# Shaping a minibinder against the toxin RelE

The starting design is a 64-residue minibinder that lays two strands and two helices against its target, the bacterial toxin RelE.

Target sequence: MRHCRMIKFMKTKPITVVETSVFTRRADKILGEEGRKAVIDFLANNPLAGDEIPETGGVRKVRISARGKGKSGGARVIYYYLDDDMPLFALLIYGKDEQDDMTAEQKKIVSKLAASIKGSHRRRKVK

Starting design: MKEYGLPIETQDEVVTVKFTREELEELVAAAEASGYKLPPFDFDNIEDVKALLDSLLEKVQSNQ

Folding the sequences together gives this model.
């Protein structure tokens, strides 16, 4: 086994990924059930893979390629990750040809949701 | 301060996200200011709050 398992010093538990209902439905449609599960596994092991969307307080976008399907089968996943002490929230997903960037209106709502999730997490830790 | 605990089941555990009334009101206000149309809801009904969040995310997803 490779010593890349230095991670075992940190923990073997992958990050819990919570899916919104809209994410589940859209990801199944765009990628199929197996593709959705692969994306969830990817995010659980690579929470920092996406780029932060400016002014959203930690909402990220990551491009997911369709394995062996050519480039037109890709998707963009919008998710929120703060740290390993809370779940990663898979919020939205777009097919490559549906939408490239979020609108200002979409960003506003996603930012407010992320702030609420962060607040919930902070209140939970005080206990 | 009233909190709304929304349990979300995953494969390994139940995850609860607790929203304050103020946080939910701000979400609704931001959505309406952005032009999203939300269904009627009752903040004292936890199922209405869950349905509200689901509806909001569906509208954001579809950009409606």
């Amino acid at each position: 086994m490779r010593h890349c398992r230095m991670i075992k010093f940190m923990k073997t538990k992958p990050i819990t990924v919570v899916e919104t209902s809209v994410f589940t439905r859209r990801a199944d449609k765009i990628l199929g059930e197996e593709g959705r599960k692969a994306v969830i596994d990817f995010l659980a092991n690579n929470p920092l893979a996406g780029d932060e969307i400016p002014e959203t307080g930690g909402v990220r976008k990551v491009r997911i390629s369709a394995r062996g399907k050519g480039k037109s089968g890709g998707a963009r996943v919008i998710y929120y990750y703060l740290d390993d002490d809370m779940p990663l929230f898979a919020l939205l997903i777009y097919g490559k040809d549906e939408q490239d960037d979020m609108t200002a209106e979409q960003k506003k709502i996603v930012s407010k949701l992320a702030a609420s999730i962060k607040g919930s997490h902070r209140r939970r830790k005080v206990k | 301060m009233k909190e709304y605990g929304l349990p979300i089941e995953t494969q390994d555990e139940v995850v609860t996200v607790k929203f304050t009334r103020e946080e939910l009101e701000e979400l609704v206000a931001a959505a309406e200011a952005s032009g999203y149309k939300l269904p009627p809801f009752d903040f004292d009904n936890i199922e209405d709050v869950k349905a509200l969040l689901d509806s909001l995310l569906e509208k954001v997803q579809s950009n409606q």

The binder's strands cover target T16, V18 and F89 and reach the target helix bearing L113, S116 and R123. Binder helix 1 follows that same helix, while helix 2 spans target V22, L92, Q106 and I109.

All structures and outcomes here come from computation, with no affinity ever measured. Each mutant is built from and compared with the parent sequence, meaning the best design so far. Edits always refer to binder residues.

## The helix faces and the strands

Problem: Binder A31 grazes target I109, while binder V60 rests against target Q106 and I109. What does A31→M + V60→F do?

Solution: Predicted affinity falls sharply, and no reliable binding pose emerges. Two larger side chains may crowd the surface around target I109, though neither edit can be blamed alone.

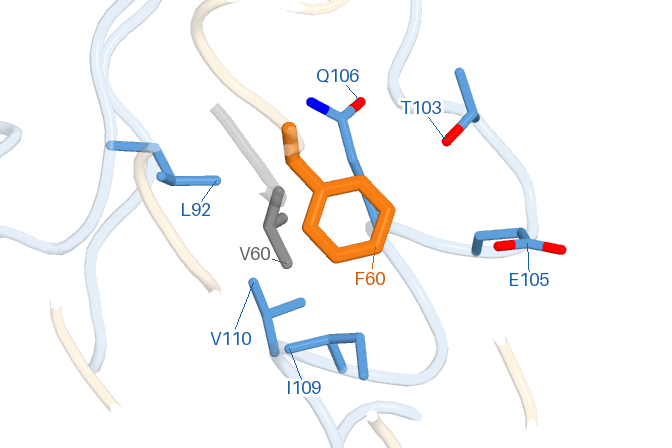
V60→F near target L92, Q106 and I109, with the old side chain gray, the new one orange and target residues blue. Here and below, any dashes link polar atoms that lie close in one sampled model; the discussion ignores those that don't recur across predictions.

Problem: In strand 1, binder I8 touches target V18, and binder T10 touches target T16 and V18. How does I8→F + T10→I fare?

Solution: It outperforms in silico and becomes the parent sequence. Binder F8 spreads over target V18, E19, T20 and F89, I10 keeps the threonine's partners, and binder E9 gains a backbone hydrogen bond to target E19. The ring plausibly helps seat the strand, although both edits may contribute.

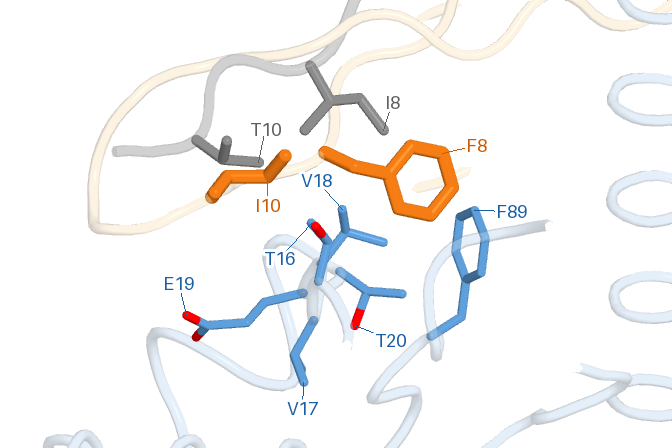
I8→F + T10→I beside target T16, V18, E19, T20 and F89.

Problem: Binder T20, in strand 2, leans on target R123. What follows from T20→D?

Solution: The edit is predicted to impair binding severely, even though the aspartate forms a salt bridge with target R123. Aspartate suits strands less well than threonine, which may outweigh the charge pairing.

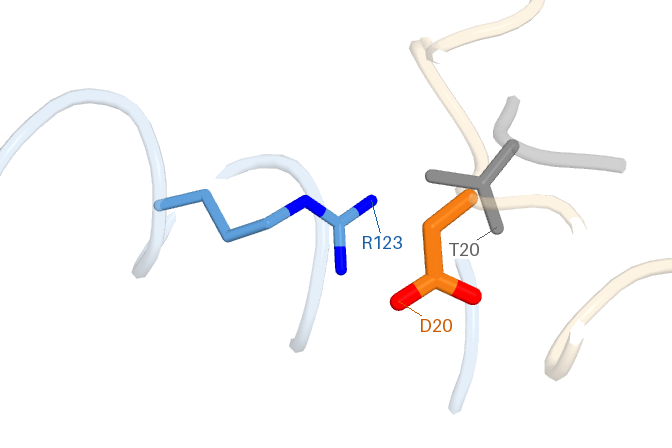
T20→D next to target R123.

Problem: Binder F8 covers target V18, E19, T20 and F89, and binder A31 only brushes target I109. What happens with F8→N + A31→V?

Solution: The mutant underperforms badly in silico and cannot be placed with confidence. Polar asparagine is probably a poor cover for a greasy patch, and branched valine may also disturb helix 1.

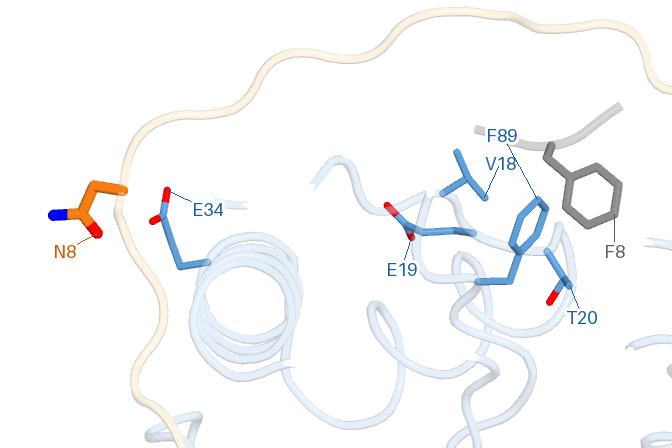
F8→N overlaid on the parent pose, near target V18, E19, T20 and F89.

Problem: Binder A30 lies against target K108 and K112, and binder E58 forms a salt bridge with target R25. How does A30→K + E58→A compare?

Solution: Predicted affinity drops steeply, leaving no dependable pose. Both edits make the binder more positive opposite basic target residues, so unfavorable electrostatics is a likely cause.

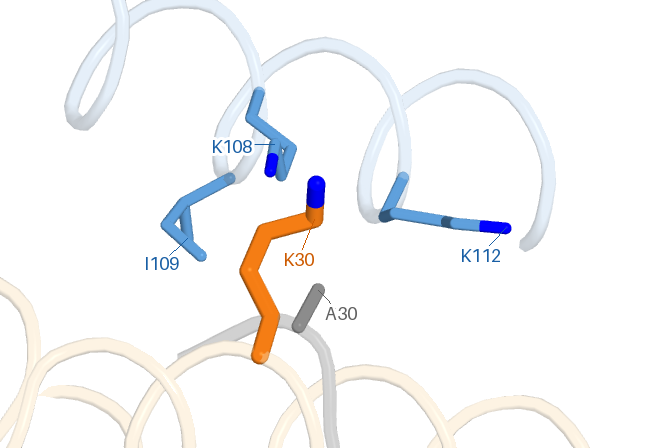
A30→K overlaid on the parent pose, beside target K108, I109 and K112.

Problem: Binder Q61, in helix 2, contacts target V22, R26, L92 and Y94 and hydrogen-bonds to the backbone of target I93. What does Q61→D change?

Solution: A large loss of binding is predicted, and the pose becomes uncertain. Aspartate may be costly here because it brings a charge into a snug site and lacks an amide's ability to donate hydrogen bonds.

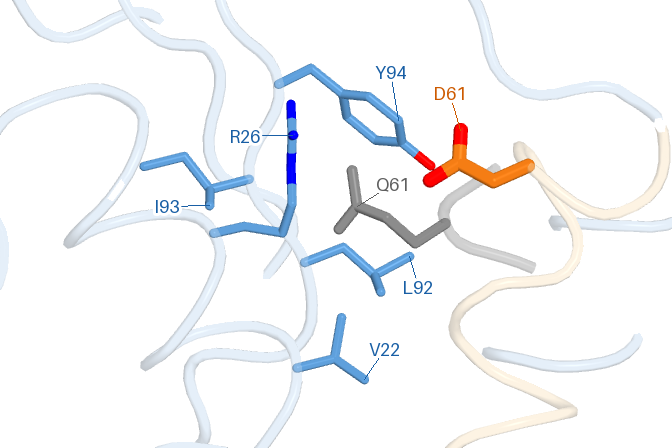
Q61→D overlaid on the parent pose, among target V22, R26, L92, I93 and Y94.

## The nonpolar surfaces

Problem: The ring of binder F8 sits on target V18, E19, T20 and F89. What is the effect of F8→M?

Solution: Predicted affinity falls. Methionine makes no lasting contact with the target, which suggests that this patch rewards a broad, rigid ring more than hydrophobicity alone.

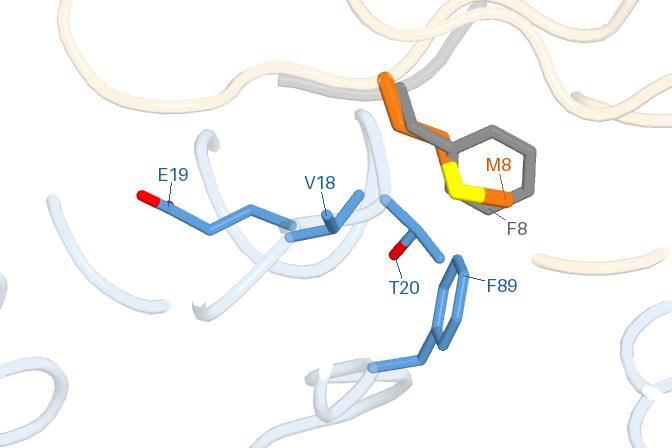
F8→M beside target V18, E19, T20 and F89.

Problem: Binder F19, in strand 2, nestles against target L113, S116, I117 and S120. How does F19→I perform?

Solution: It underperforms by a wide margin in silico, with no convincing pose. The shorter, branched isoleucine probably cannot fill the space that the ring occupies along the target helix.

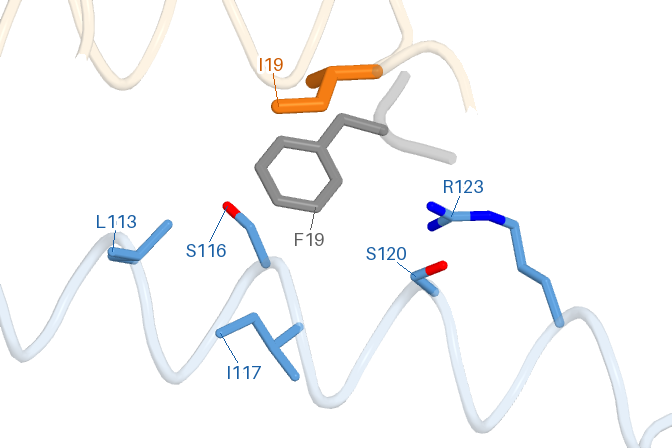
F19→I overlaid on the parent pose, against target L113, S116, I117 and S120.

Problem: Binder L27, in helix 1, touches target K112. Where does L27→V lead?

Solution: The edit is predicted to impair binding. Valine still reaches target K112, but farther away binder D12 loses its salt bridge to target R36. A smaller residue less suited to helices may shift how the binder sits.

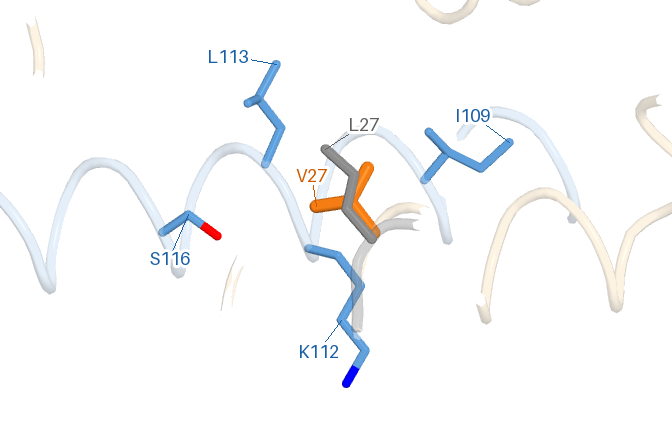
L27→V near target I109, K112, L113 and S116.

Problem: Binder V60 contacts target Q106 and I109, with a backbone hydrogen bond to the former. What comes of V60→S?

Solution: Predicted affinity falls a long way. Serine keeps both interactions with target Q106 but loses I109, so valine's nonpolar contact there appears important.

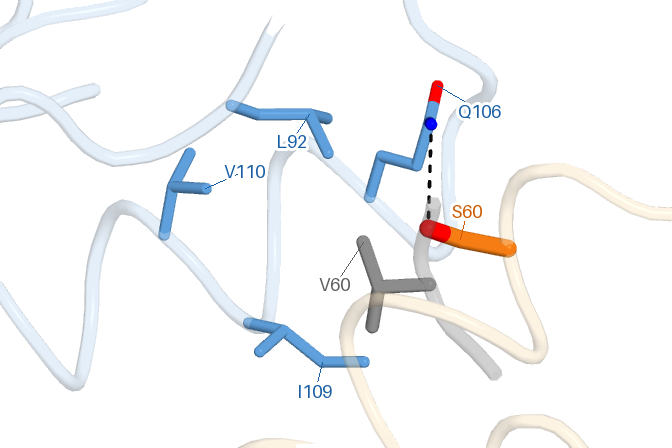
V60→S among target L92, Q106, I109 and V110.

Problem: Binder F8 covers the patch around target V18 and F89, and binder F19 the one around target L113 and I117. What does F8→I + F19→Y do?

Solution: The mutant greatly underperforms in silico and finds no trustworthy pose. Isoleucine likely covers less surface, and tyrosine may bury an unpaired hydroxyl, but the two effects cannot be separated.

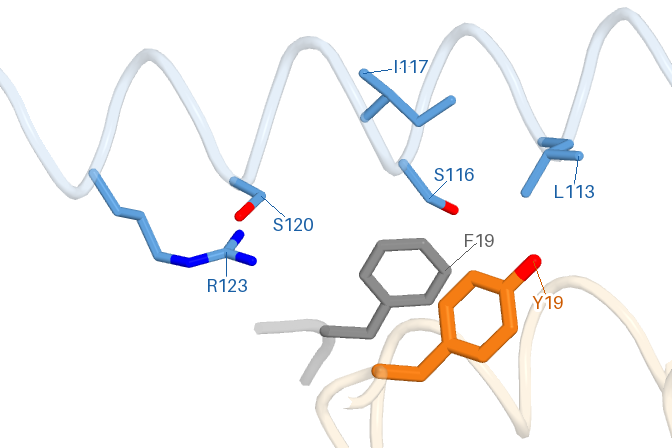
F19→Y overlaid on the parent pose, near target L113, S116, I117 and S120.

## The polar contacts and the rim

Problem: The backbone of binder K18 hydrogen-bonds to target S120 and R123, and binder A30 meets target K108 and K112. How does K18→P + A30→V fare?

Solution: Predicted affinity rises, and both edits pass into the parent sequence. Proline preserves the hydrogen bonds, valine contacts target K108 and I109, and binder E26 now touches target K112. The gain could reflect a stiffer backbone, less positive charge or better nonpolar cover.

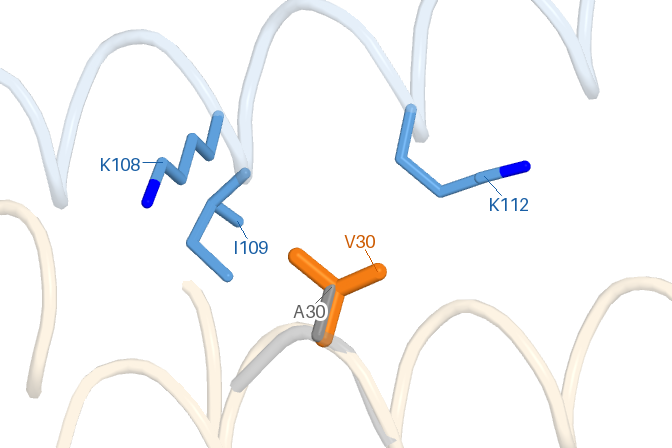
A30→V beside target K108, I109 and K112.

Problem: Binder D54 pairs with target R25, while binder Q61 touches target V22, R26 and L92 and bonds to the I93 backbone. What happens with D54→Q + Q61→R?

Solution: Together they are predicted to impair binding heavily. Binder positions 54 and 58 both lose their salt bridges to target R25. The arginine pairs with target E98, but it gives up the I93 bond and lies near positive target R26, apparently a poor exchange.

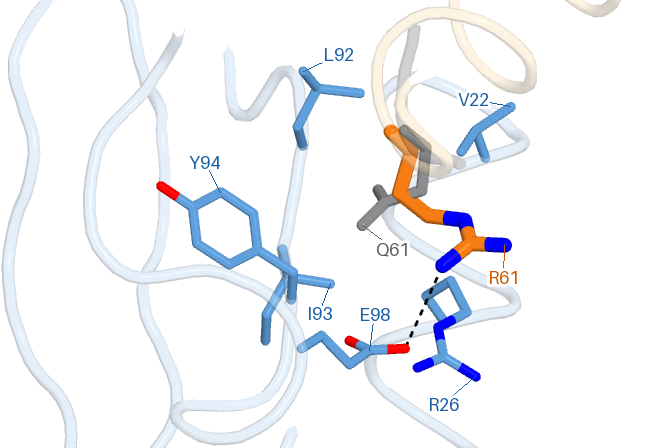
Q61→R among target V22, R26, L92, I93 and E98.

Problem: Neither binder E25, in helix 1, nor binder K37, in a loop, consistently touches the target. What is the effect of E25→I + K37→G?

Solution: Predicted affinity falls sharply. The new residues make no steady contact either, so the interface offers no explanation. An effect on the binder's own fold is possible.

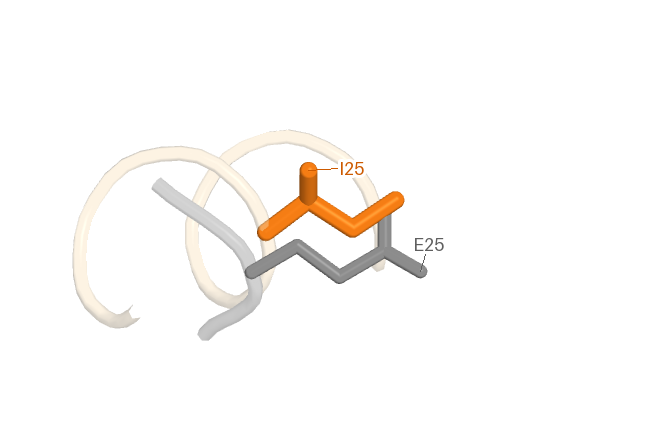
E25→I, with no target residue close enough to draw.

Problem: Binder E9 pairs backbone to backbone with target E19 and touches target T24. How does E9→Y compare?

Solution: Predicted affinity is essentially unchanged, and the parent sequence keeps E9. Tyrosine retains the backbone bond and touches target S21 instead of T24. The backbone pairing may matter more here than the side chain.

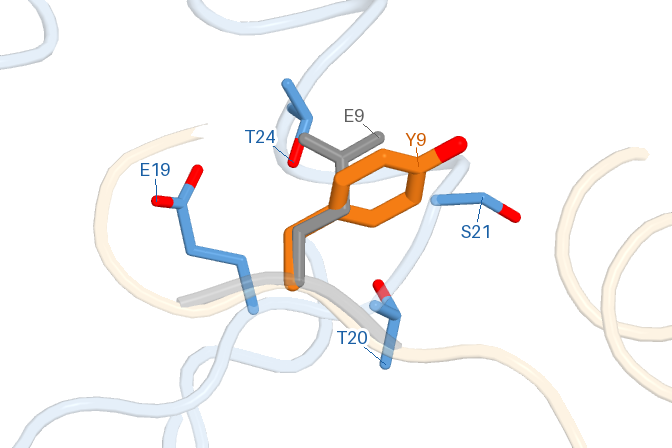
E9→Y near target E19, S21 and T24.

Problem: Binder V17 rests on target F89, and the binder's terminal Q64 skims target T103. What follows from V17→A + Q64→L?

Solution: This mutant underperforms severely in silico. Alanine no longer reaches target F89, leucine finds target Q99, and binder E3 loses its salt bridge to target R123. Thinner packing under strand 2 is a plausible cause, though the leucine may share responsibility.

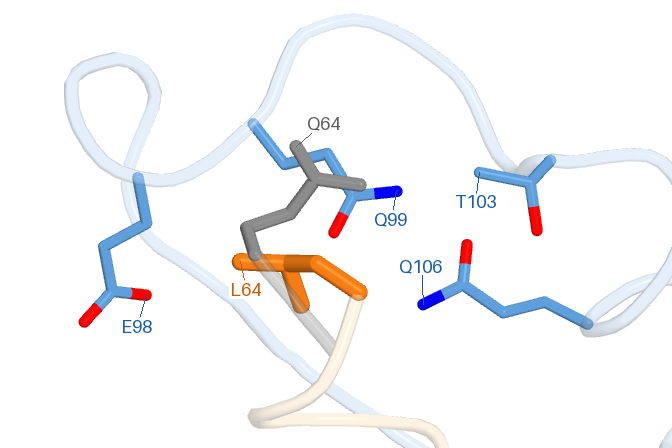
Q64→L near target E98, Q99, T103 and Q106.

Problem: Binder Q61 hydrogen-bonds to the backbone of target I93 amid target V22, R26 and L92. What does Q61→N change?

Solution: The edit is predicted to improve binding and joins the parent sequence. Asparagine keeps the hydrogen bond and the contacts with target V22 and L92, but no longer touches R26. Since similarly sized aspartate fares so poorly in an earlier parent sequence, the site seems to favor a neutral amide, with the shorter one perhaps fitting more easily.

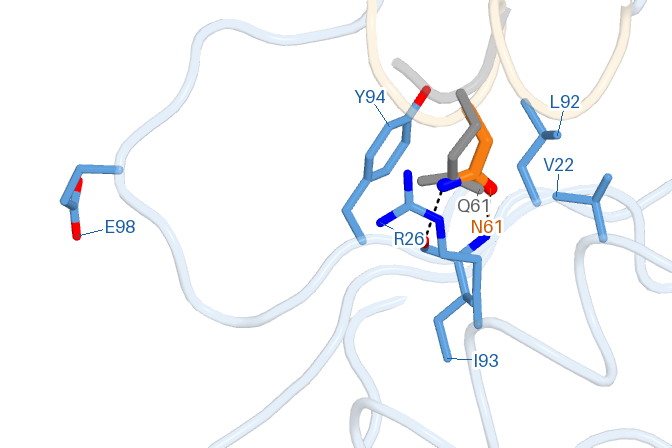
Q61→N among target V22, R26, L92 and I93.

Problem: Binder P7, in strand 1, makes only glancing contact with target S21. How does P7→H perform?

Solution: Predicted affinity drops steeply. Histidine just brushes target E19 and T20, and the salt bridge from binder E3 to target R123 disappears. Proline may serve to hold the strand's shape next to binder F8.

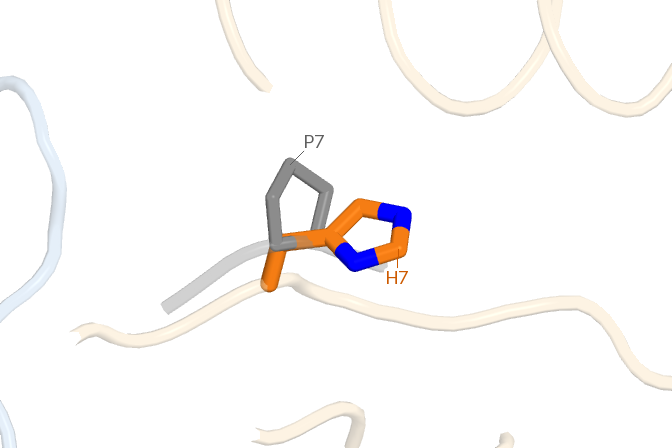
P7→H, shown without target residues.

Problem: Binder E23 touches target S116 and pairs with target R123, while binder Y36 lies on target E105 and I109. What comes of E23→Y + Y36→K?

Solution: Binding is predicted to suffer greatly, and no pose is reliable. Removing an acid opposite arginine and a ring from a partly nonpolar surface could each be responsible.

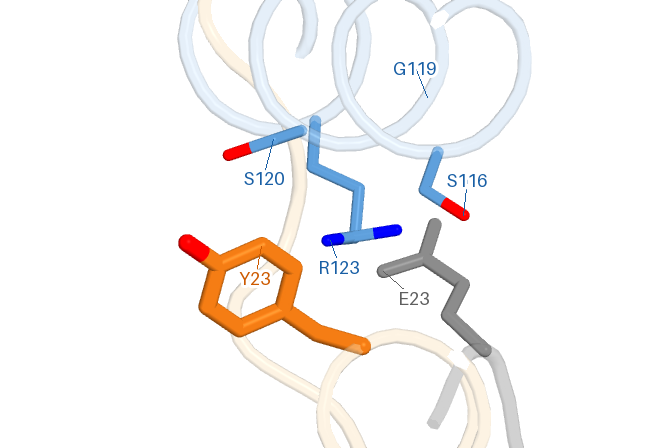
E23→Y overlaid on the parent pose, near target S116, G119, S120 and R123.

## The whole interface

The best design carries I8→F + T10→I + K18→P + A30→V + Q61→N. It far outperforms the starting design in silico, and its interface is predicted with confidence.

Final design: MKEYGLPFEIQDEVVTVPFTREELEELVAVAEASGYKLPPFDFDNIEDVKALLDSLLEKVNSNQ

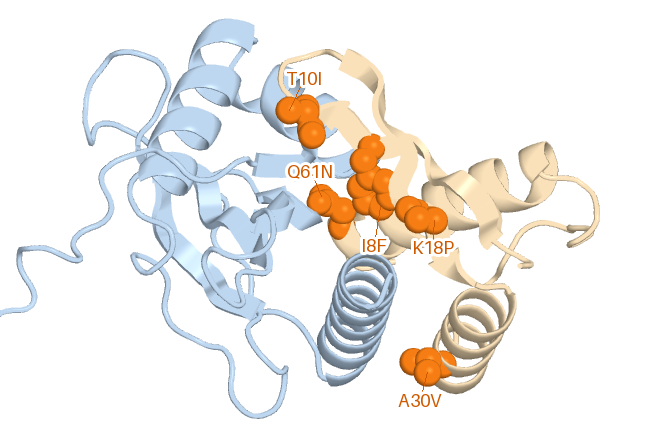
The final complex, with the target pale blue, the binder pale orange and side chains that differ from the start as orange spheres.

The predictions favor phenylalanine at binder position 8, over target V18 and F89, and at position 19, against target L113 and I117. Around these rings they favor aliphatic side chains of matching size: leucine at 27 and valine at 60, with support from paired edits only for isoleucine at 10 and valine at 17 and 30.

Among polar contacts, they favor a short, neutral amide at binder position 61, bonded to the backbone of target I93, and backbone pairing between position 9 and target E19. The best design also keeps binder E3 and E23 opposite target R123, and binder D54 and E58 opposite target R25. Binder P7, T20 and perhaps P18 seem to help through backbone shape.

The predictions argue against replacing either phenylalanine, shrinking nonpolar contacts or placing a charge at binder position 61. Added bulk at positions 31 and 60 together also scores poorly, as does extra positive charge facing the target's lysines and arginines. A new salt bridge is not enough to raise predicted affinity, and even residues away from the target cannot be assumed free to change.